The starting design is a 70-residue helical minibinder, modelled against a coenzyme A pyrophosphatase from Chloroflexota.

Target sequence: MTSLTLDHLCAALNLESFDVEAAWRVMAPRGRIERRADPPPKQAGVLVLLTGEDGDLRVMLTRRTERLNGHRGQMSFPGGRRDDSDRDFAHTALRETGEELGIDTAGVALLGALTPIYIPPSHFDVFPYVGYQRVLPPLMPNPDEVAAVYPVALADLFDPENRIVTEIETVAGPLTVPAYTLGGQIVWGATAVILCELEMRLRAVRHGTG

Starting design: MTEFQKLLDQLPYALFISPGMKLDKDDYKTQADFFRGYAERIRNHPEYEEKKKDPKIKNSIEGVYKYYSQ

Modelled complex:
């Protein structure tokens, strides 16, 4: 667990088969809403940005400045809507990350992709990419979009004390959700579902090594 | 499982609203329309009259409807 390396990440992203639905169910509530293809969903890219050294890798999470469906300051990845200038979703993820964190992303190495996830209320397909840069440039987060940046130890995804079931307040009243606690923050929703795929892929690689 | 119970079971998932990124004004409108329509389908279902006697169900559905009906 504490010895997570870039080689483990690359192997995890290249598994020939992986039951992503089983992984997603760990962090998603029951009662799934099926993806609607008509009209086609809008498209977005997000970046699971890793930094640091083998054995001490960190995932860059952000806390949003805007209220989203009754929740202010929800934890997310940097990213956003694909636009006409983007040649692919990896470019979308990098461009939006650069804008939100105030950095040049030319030094980010793309390690691979996670499974696209459909978000019914906004009618988006979200395409997550995993990127790495050992030392990030000084961050200049855009305060209109990002309230805070949280470098979270990748190993913390594996600590059972960080996997919780908690209540969040919604316009529909209290809602019990599975979540991570990372960097002192409650991480739930699509962000937690994406992190759970990453965690489970890494567990599958570590089981293969014993 | 009845169609009405399937709709109620989907509510926690429907409130899973974080796309992991920034949304623009039109995207927030899309979300509002989605949740209002969702609550409308439940409110207009014949089984809702009996089910809303449970205050948890009533408060959830009416709260969603009022909030997103602005």
């Amino acid at each position: 667990m504490t010895s997570l390396t870039l080689d483990h990440l690359c192997a995890a992203l290249n598994l020939e088969s992986f039951d992503v639905e089983a992984a997603w169910r760990v962090m998603a509530p029951r009662g799934r809403i099926e993806r609607r293809a008509d009209p086609p969903p809008k498209q977005a890219g997000v970046l699971v940005l890793l930094t640091g050294e083998d054995g001490d890798l960190r995932v860059m999470l952000t806390r949003r400045t805007e209220r989203l469906n009754g929740h202010r300051g929800q934890m997310s990845f940097p990213g956003g809507r694909r636009d006409d200038s983007d040649r692919d979703f990896a470019h979308t993820a990098l461009r939006e990350t650069g804008e939100e964190l105030g950095i040049d992303t030319a030094g980010v190495a793309l390690l691979g992709a996670l499974t696209p996830i459909y978000i019914p209320p906004s009618h988006f397909d979200v395409f997550p990419y995993v990127g790495y840069q050992r030392v990030l440039p000084p961050l200049m987060p855009n305060p209109d979009e990002v309230a805070a940046v949280y470098p979270v130890a990748l190993a913390d995804l594996f600590d059972p004390e960080n996997r919780i079931v908690t209540e969040i307040e919604t316009v529909a009243g209290p809602l019990t959700v599975p979540a991570y606690t990372l960097g002192g923050q409650i991480v739930w929703g699509a962000t937690a579902v994406i992190l759970c795929e990453l965690e489970m892929r890494l567990r599958a690689v570590r089981h293969g090594t014993g | 499982m009845t169609e009405f119970q399937k709709l109620l079971d989907q509510l926690p998932y429907a409130l899973f609203i974080s796309p992991g990124m920034k949304l623009d004004k039109d995207d927030y409108k899309t979300q509002a329309d989605f949740f209002r329509g969702y609550a409308e389908r439940i409110r207009n279902h014949p089984e809702y009259e009996e089910k809303k006697k449970d205050p948890k169900i009533k408060n959830s559905i009416e709260g969603v409807y009022k909030y997103y009906s602005q």

The binder's first helix lies along the target's P29 to I33 loop, with binder F16 reaching toward target V177 and W188. A connecting loop and the start of the second helix bring binder K22, D24 and D27 up to oppositely charged target residues. The rest of that helix covers target P121 and S122, while the fourth helix rests on target V171 and A172.

All structures and binding effects here are computed estimates, and none has been tested by experiment. Each mutant is built on the best design so far and compared with it.

The first mutant is Y67K, and predicted affinity increases sharply. In the fourth helix, both the tyrosine and the lysine lean on target V171, which the lysine can do with the hydrocarbon part of its side chain. Elsewhere, binder M21 trades target G80 for V126, and binder S60 loses a hydrogen bond to the target backbone. These small shifts don't explain so large a gain. Y67K is carried forward.

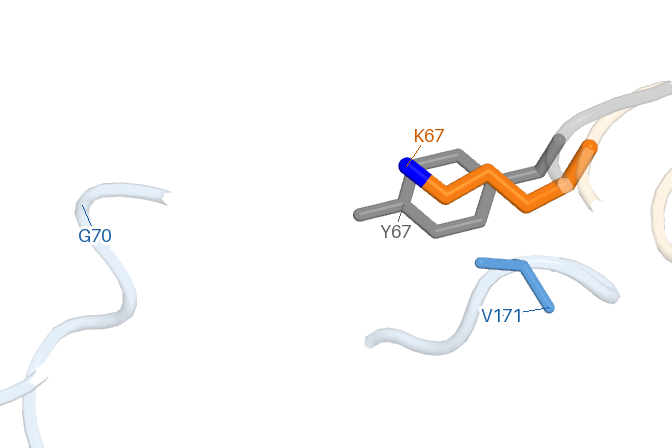
Y67K beside target G70 and V171, with the old side chain in gray, the new one in orange and target residues in blue. In every panel, a dashed line is a polar contact in that particular model; only those that persist from model to model count as bonds in the text.

With F16Y+S18A, the modelled interaction gets weaker. Binder F16 sits in a largely nonpolar pocket formed by target M27, A28, P29, V177, W188, G189 and V193. The tyrosine loses M27, A28 and V177 and picks up I119 and A190, while the new alanine meets target I119 and F124. A hydroxyl may suit this pocket poorly, though either replacement could be responsible. The pair is dropped.

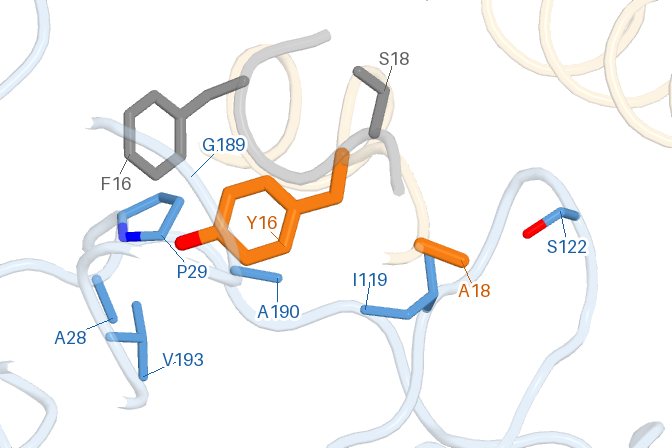
F16Y+S18A near target P29, I119, G189 and V193, with the old binder overlaid on the new pose.

D9E makes the binder much less likely to bind, by the model. The aspartate in the first helix forms a salt bridge with target R30, but the glutamate, one carbon longer, only grazes R30 and G31. Farther away, binder K22 loses its salt bridge to target E96, so the cost may not be purely local. D9 stays.

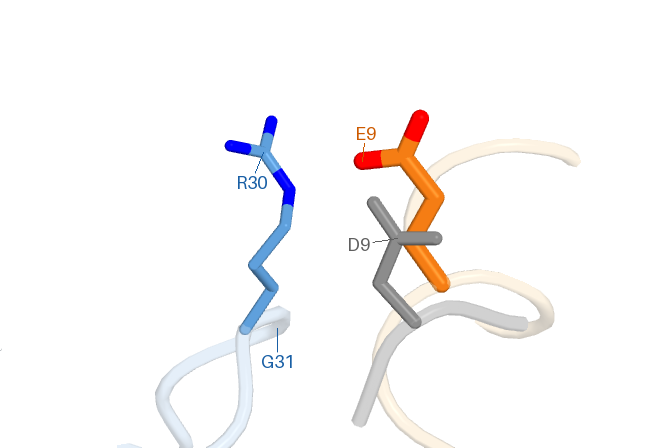
D9E next to target R30 and G31.

Q31E leaves predicted affinity about the same. Either residue in the second helix rests against target P121 and forms a backbone-to-backbone hydrogen bond with it. That bond needs no particular side chain, which may be why the added charge is tolerated. The replacement is not kept.

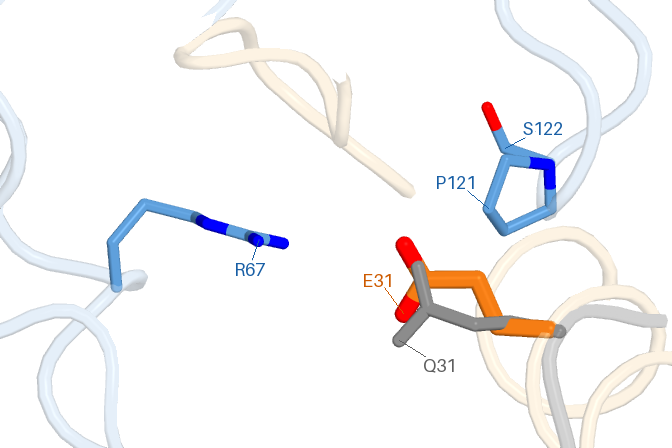
Q31E with target R67, P121 and S122.

For L15R+F16W, predicted affinity is far lower. The leucine originally touches target T170 and the phenylalanine fills its pocket, but the mutant cannot be placed reliably on the target, so there are no new contacts to read. The larger ring might crowd the pocket, or the arginine might sit badly in the leucine's place. Neither is retained.

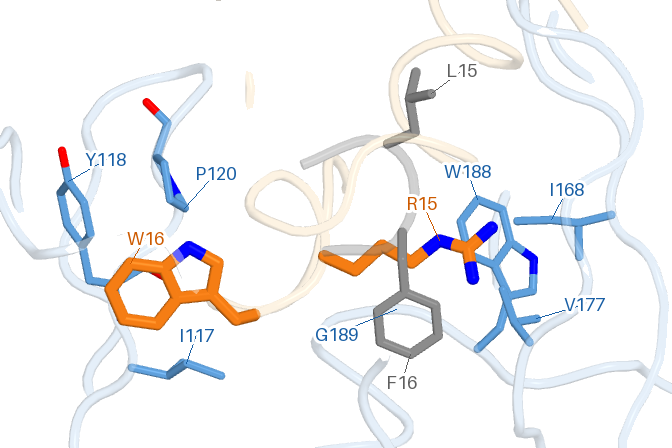
L15R+F16W overlaid on the earlier design's pose, near target I117, V177, W188 and G189.

Next comes L15F+Y28F, and predicted affinity decreases. Binder F15 contacts target V171, A172 and L175 instead of T170, while its neighbor F16 loses target M27, A28 and V177. In the second helix, removing the hydroxyl of Y28 replaces a hydrogen bond to target E66 with packing against E66 and L68. Either the disturbed pocket or the missing bond could account for the decline, and the pair is set aside.

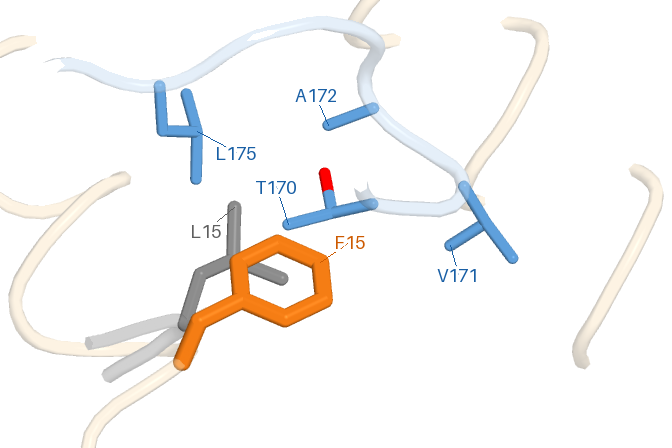
L15F among target T170, V171, A172 and L175.

The modelled interaction gets much weaker with L23W+Q31N. In the connecting loop, the leucine touches target S122 and F124, whereas the tryptophan keeps only S122. The asparagine preserves the contacts with target P121. The whole binder shifts, and its F16 loses target M27, V177 and W188. The bulky tryptophan is a plausible cause, but it isn't tested alone. Both replacements are discarded.

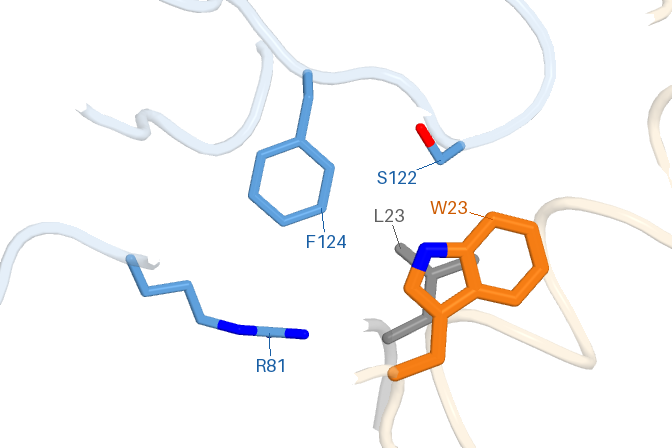
L23W beside target R81, S122 and F124.

Y13R+I17A lowers predicted affinity substantially. Binder Y13 spreads across target G31, R32, I33 and P120. The arginine adds hydrogen bonds to the backbone of target P29 and G31 but gives up R32 and P120, and the alanine loses the isoleucine's contact with target A190. Binder D24 and D27 also lose their salt bridges to target R81. The new hydrogen bonds apparently cannot make up for all this, and neither replacement goes forward.

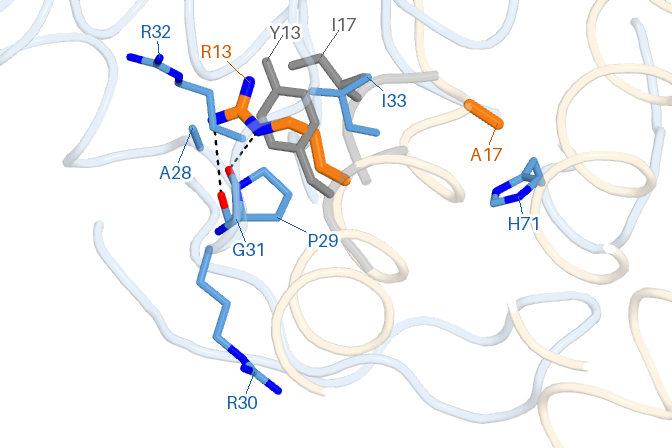
Y13R+I17A by the target loop from A28 to I33.

With Y13A alone, the binder is less likely to bind, by the model. Of the tyrosine's target partners, the alanine reaches only I33, and nearby binder F16 again loses target M27, A28 and V177. This suggests that the ring both covers the target loop and helps seat the first helix. The tyrosine remains.

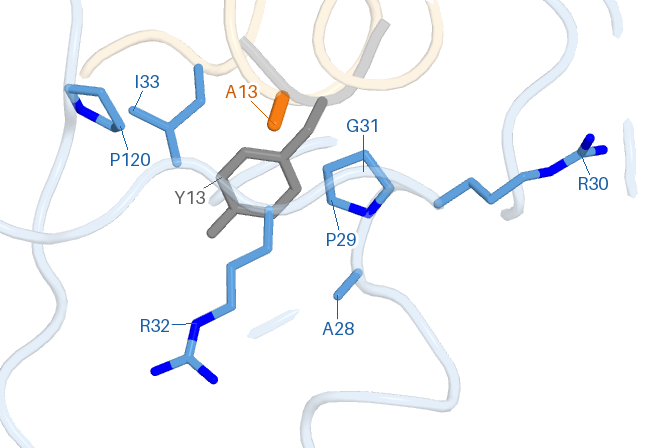
Y13A with target G31, R32, I33 and P120.

Predicted affinity is much lower for D27E. In the second helix, the aspartate forms salt bridges with target K42 and R81 and lies against target F124. With glutamate, the model finds no dependable placement for the binder. Since the charge is unchanged, the likely issue is side-chain length in a closely fitted site. D27 is kept.

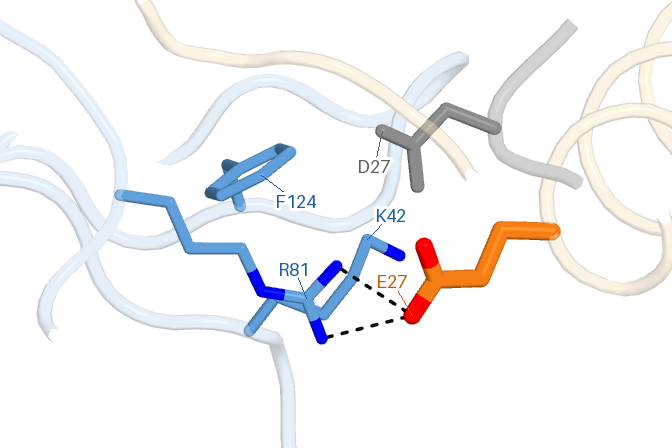
D27E near target K42, R81 and F124.

A14E+D27E also brings a large decrease in predicted affinity, this time with the binder in a different pose. A14 in the first helix only brushes target I33 and P121, while E14 forms a hydrogen bond with target Q74. Binder E27 keeps the salt bridge to target R81, but merely touches K42 and leaves F124. The second replacement does not rescue D27E, and the mutant is dropped.

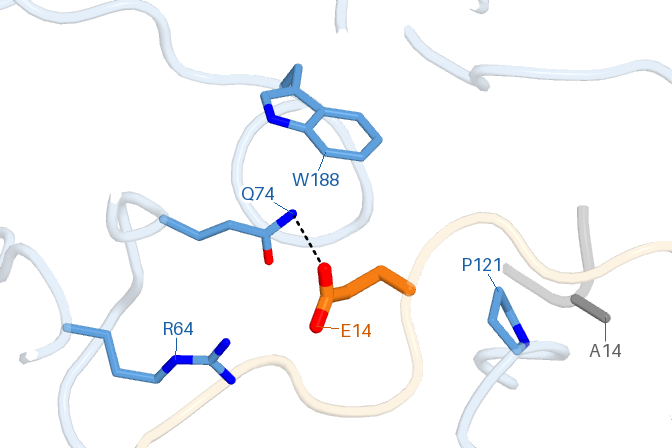
A14E near target R64, Q74, P121 and W188, with the old binder overlaid on the new pose.

With D9S+P19A, the modelled interaction gets stronger. The serine gives up the salt bridge to target R30, so that bridge is evidently dispensable here and may not explain the D9E result. At the start of the connecting loop, the proline touches target I119, while the alanine meets target W188. Binder A14, I17 and M21 gain contacts with target P121, I117 and I119, respectively, although Y13 and M21 lose target P120 and A44.

Removing the rigid proline may let this stretch settle against the nonpolar surface, but the credit cannot be split between the replacements. Both join Y67K in the best design so far.

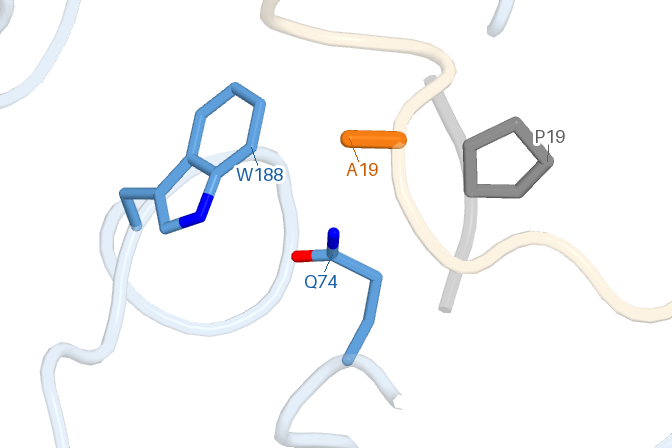
P19A beside target Q74 and W188, with the old binder overlaid on the new pose.

Y13Q is far less likely to bind, by the model. The glutamine keeps target G31 and I33 but loses R32, a small change in contacts for such a large effect. As with arginine and alanine, the inference is that the broad aromatic face suits this loop better. Y13 stays.

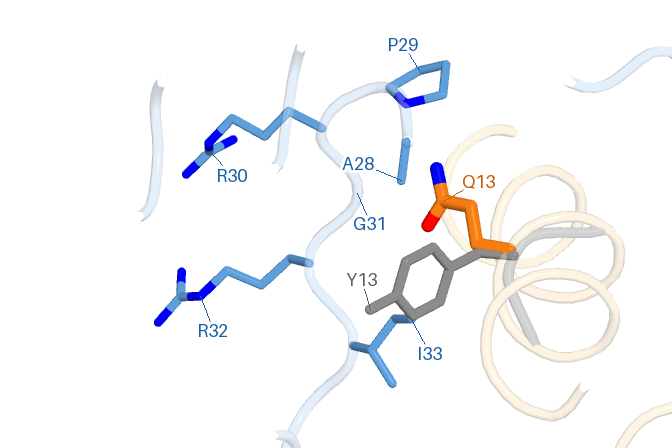
Y13Q against the target loop from A28 to I33.

For G20S+A39L, predicted affinity is lower. The loop glycine makes only glancing contact with target R64 and Q74, while the serine forms hydrogen bonds with target R64 and the A190 backbone. However, binder A14, F16 and I17 lose target P121, M27 and I117, respectively. Position 39, in the second helix, has no consistent target contact with either side chain. The loop may need glycine's flexibility, though an indirect effect of the leucine is possible. The pair is not kept.

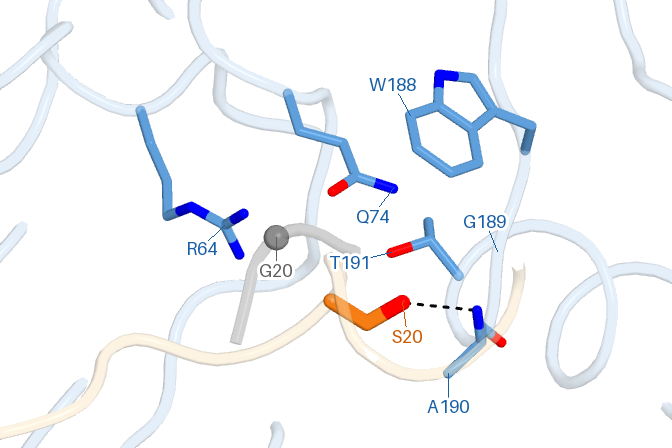
G20S among target R64, Q74, W188 and A190.

F16L+K67M leaves predicted affinity essentially unchanged. The leucine retains only target V177 and G189 from the pocket, and the methionine rests on target V171 as the lysine does. Unless the two effects cancel, the pocket accepts a smaller nonpolar residue and position 67 needs no positive charge. F16 and K67 remain in place.

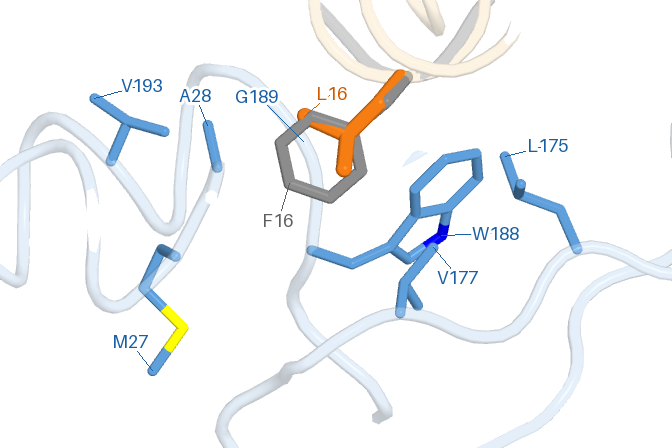
F16L in the pocket of target M27, A28, V177, W188, G189 and V193.

A19G weakens the modelled interaction. Without the methyl group, the contact with target W188 becomes marginal, and the contacts that binder A14, I17 and M21 gained with D9S+P19A disappear. Alanine may offer a useful balance, less constrained than proline but steadier than glycine. A19 is retained.

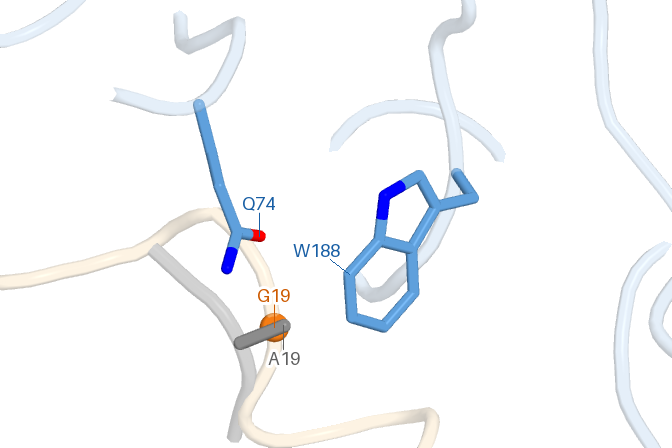
A19G next to target Q74 and W188.

With K22M, predicted affinity decreases. The loop lysine forms salt bridges with target E96, E100 and E145 and a hydrogen bond to the backbone of target G79, despite lying close to the positive target R64. Methionine is similar in size but uncharged, and makes no lasting contact with the target. The charge appears to be what holds this side chain in the acidic cluster, so K22 stays.

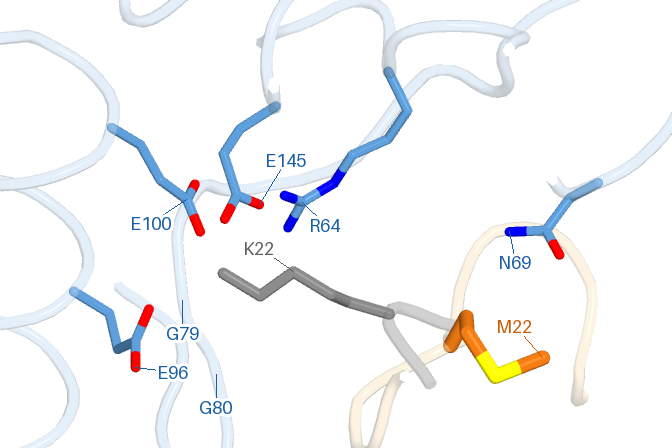
K22M with target R64, G79, E96, E100 and E145.

The best design overall is D9S+P19A+Y67K. Its predicted affinity is far higher than that of the starting design, and its interface is modelled with confidence.

Final design: MTEFQKLLSQLPYALFISAGMKLDKDDYKTQADFFRGYAERIRNHPEYEEKKKDPKIKNSIEGVYKKYSQ

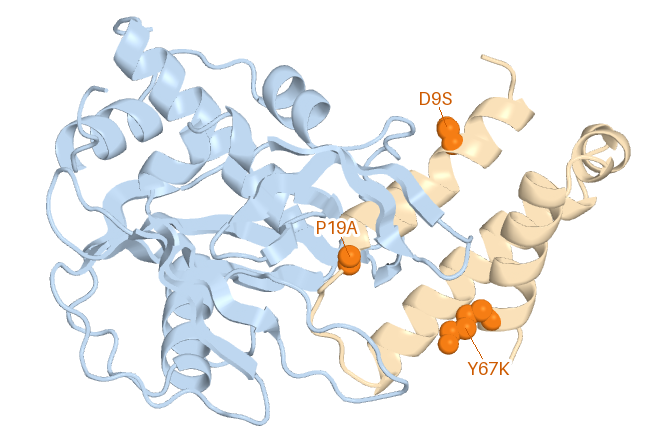
The final complex, with the target in pale blue, the binder in pale orange and the side chains that differ from the start as orange spheres.

Against this target, the predictions favor nonpolar coverage alongside precisely placed charges. Binder position 13 does best with tyrosine over the target's G31 to I33 loop. Position 16 suits phenylalanine, or possibly leucine, in the pocket by target V177 and W188. Binder I17 and M21 cover the nonpolar strands around target I117, I119 and F124, while F34 and F35 rest on target P121. The favored charges are a lysine at binder position 22 for the target's glutamate cluster and a short aspartate at 27 for target K42 and R81.

The predictions also favor small residues at binder positions 9, 19 and 20, namely serine, alanine and glycine, and lysine or perhaps methionine over tyrosine at 67. They argue against glutamate at 9 or 27, removing the ring at 13 and removing the charge at 22. Larger side chains at 15, 16 and 23 also fare poorly, though only paired replacements test them. In these models, new hydrogen bonds do not pay off when they come with the loss of established packing.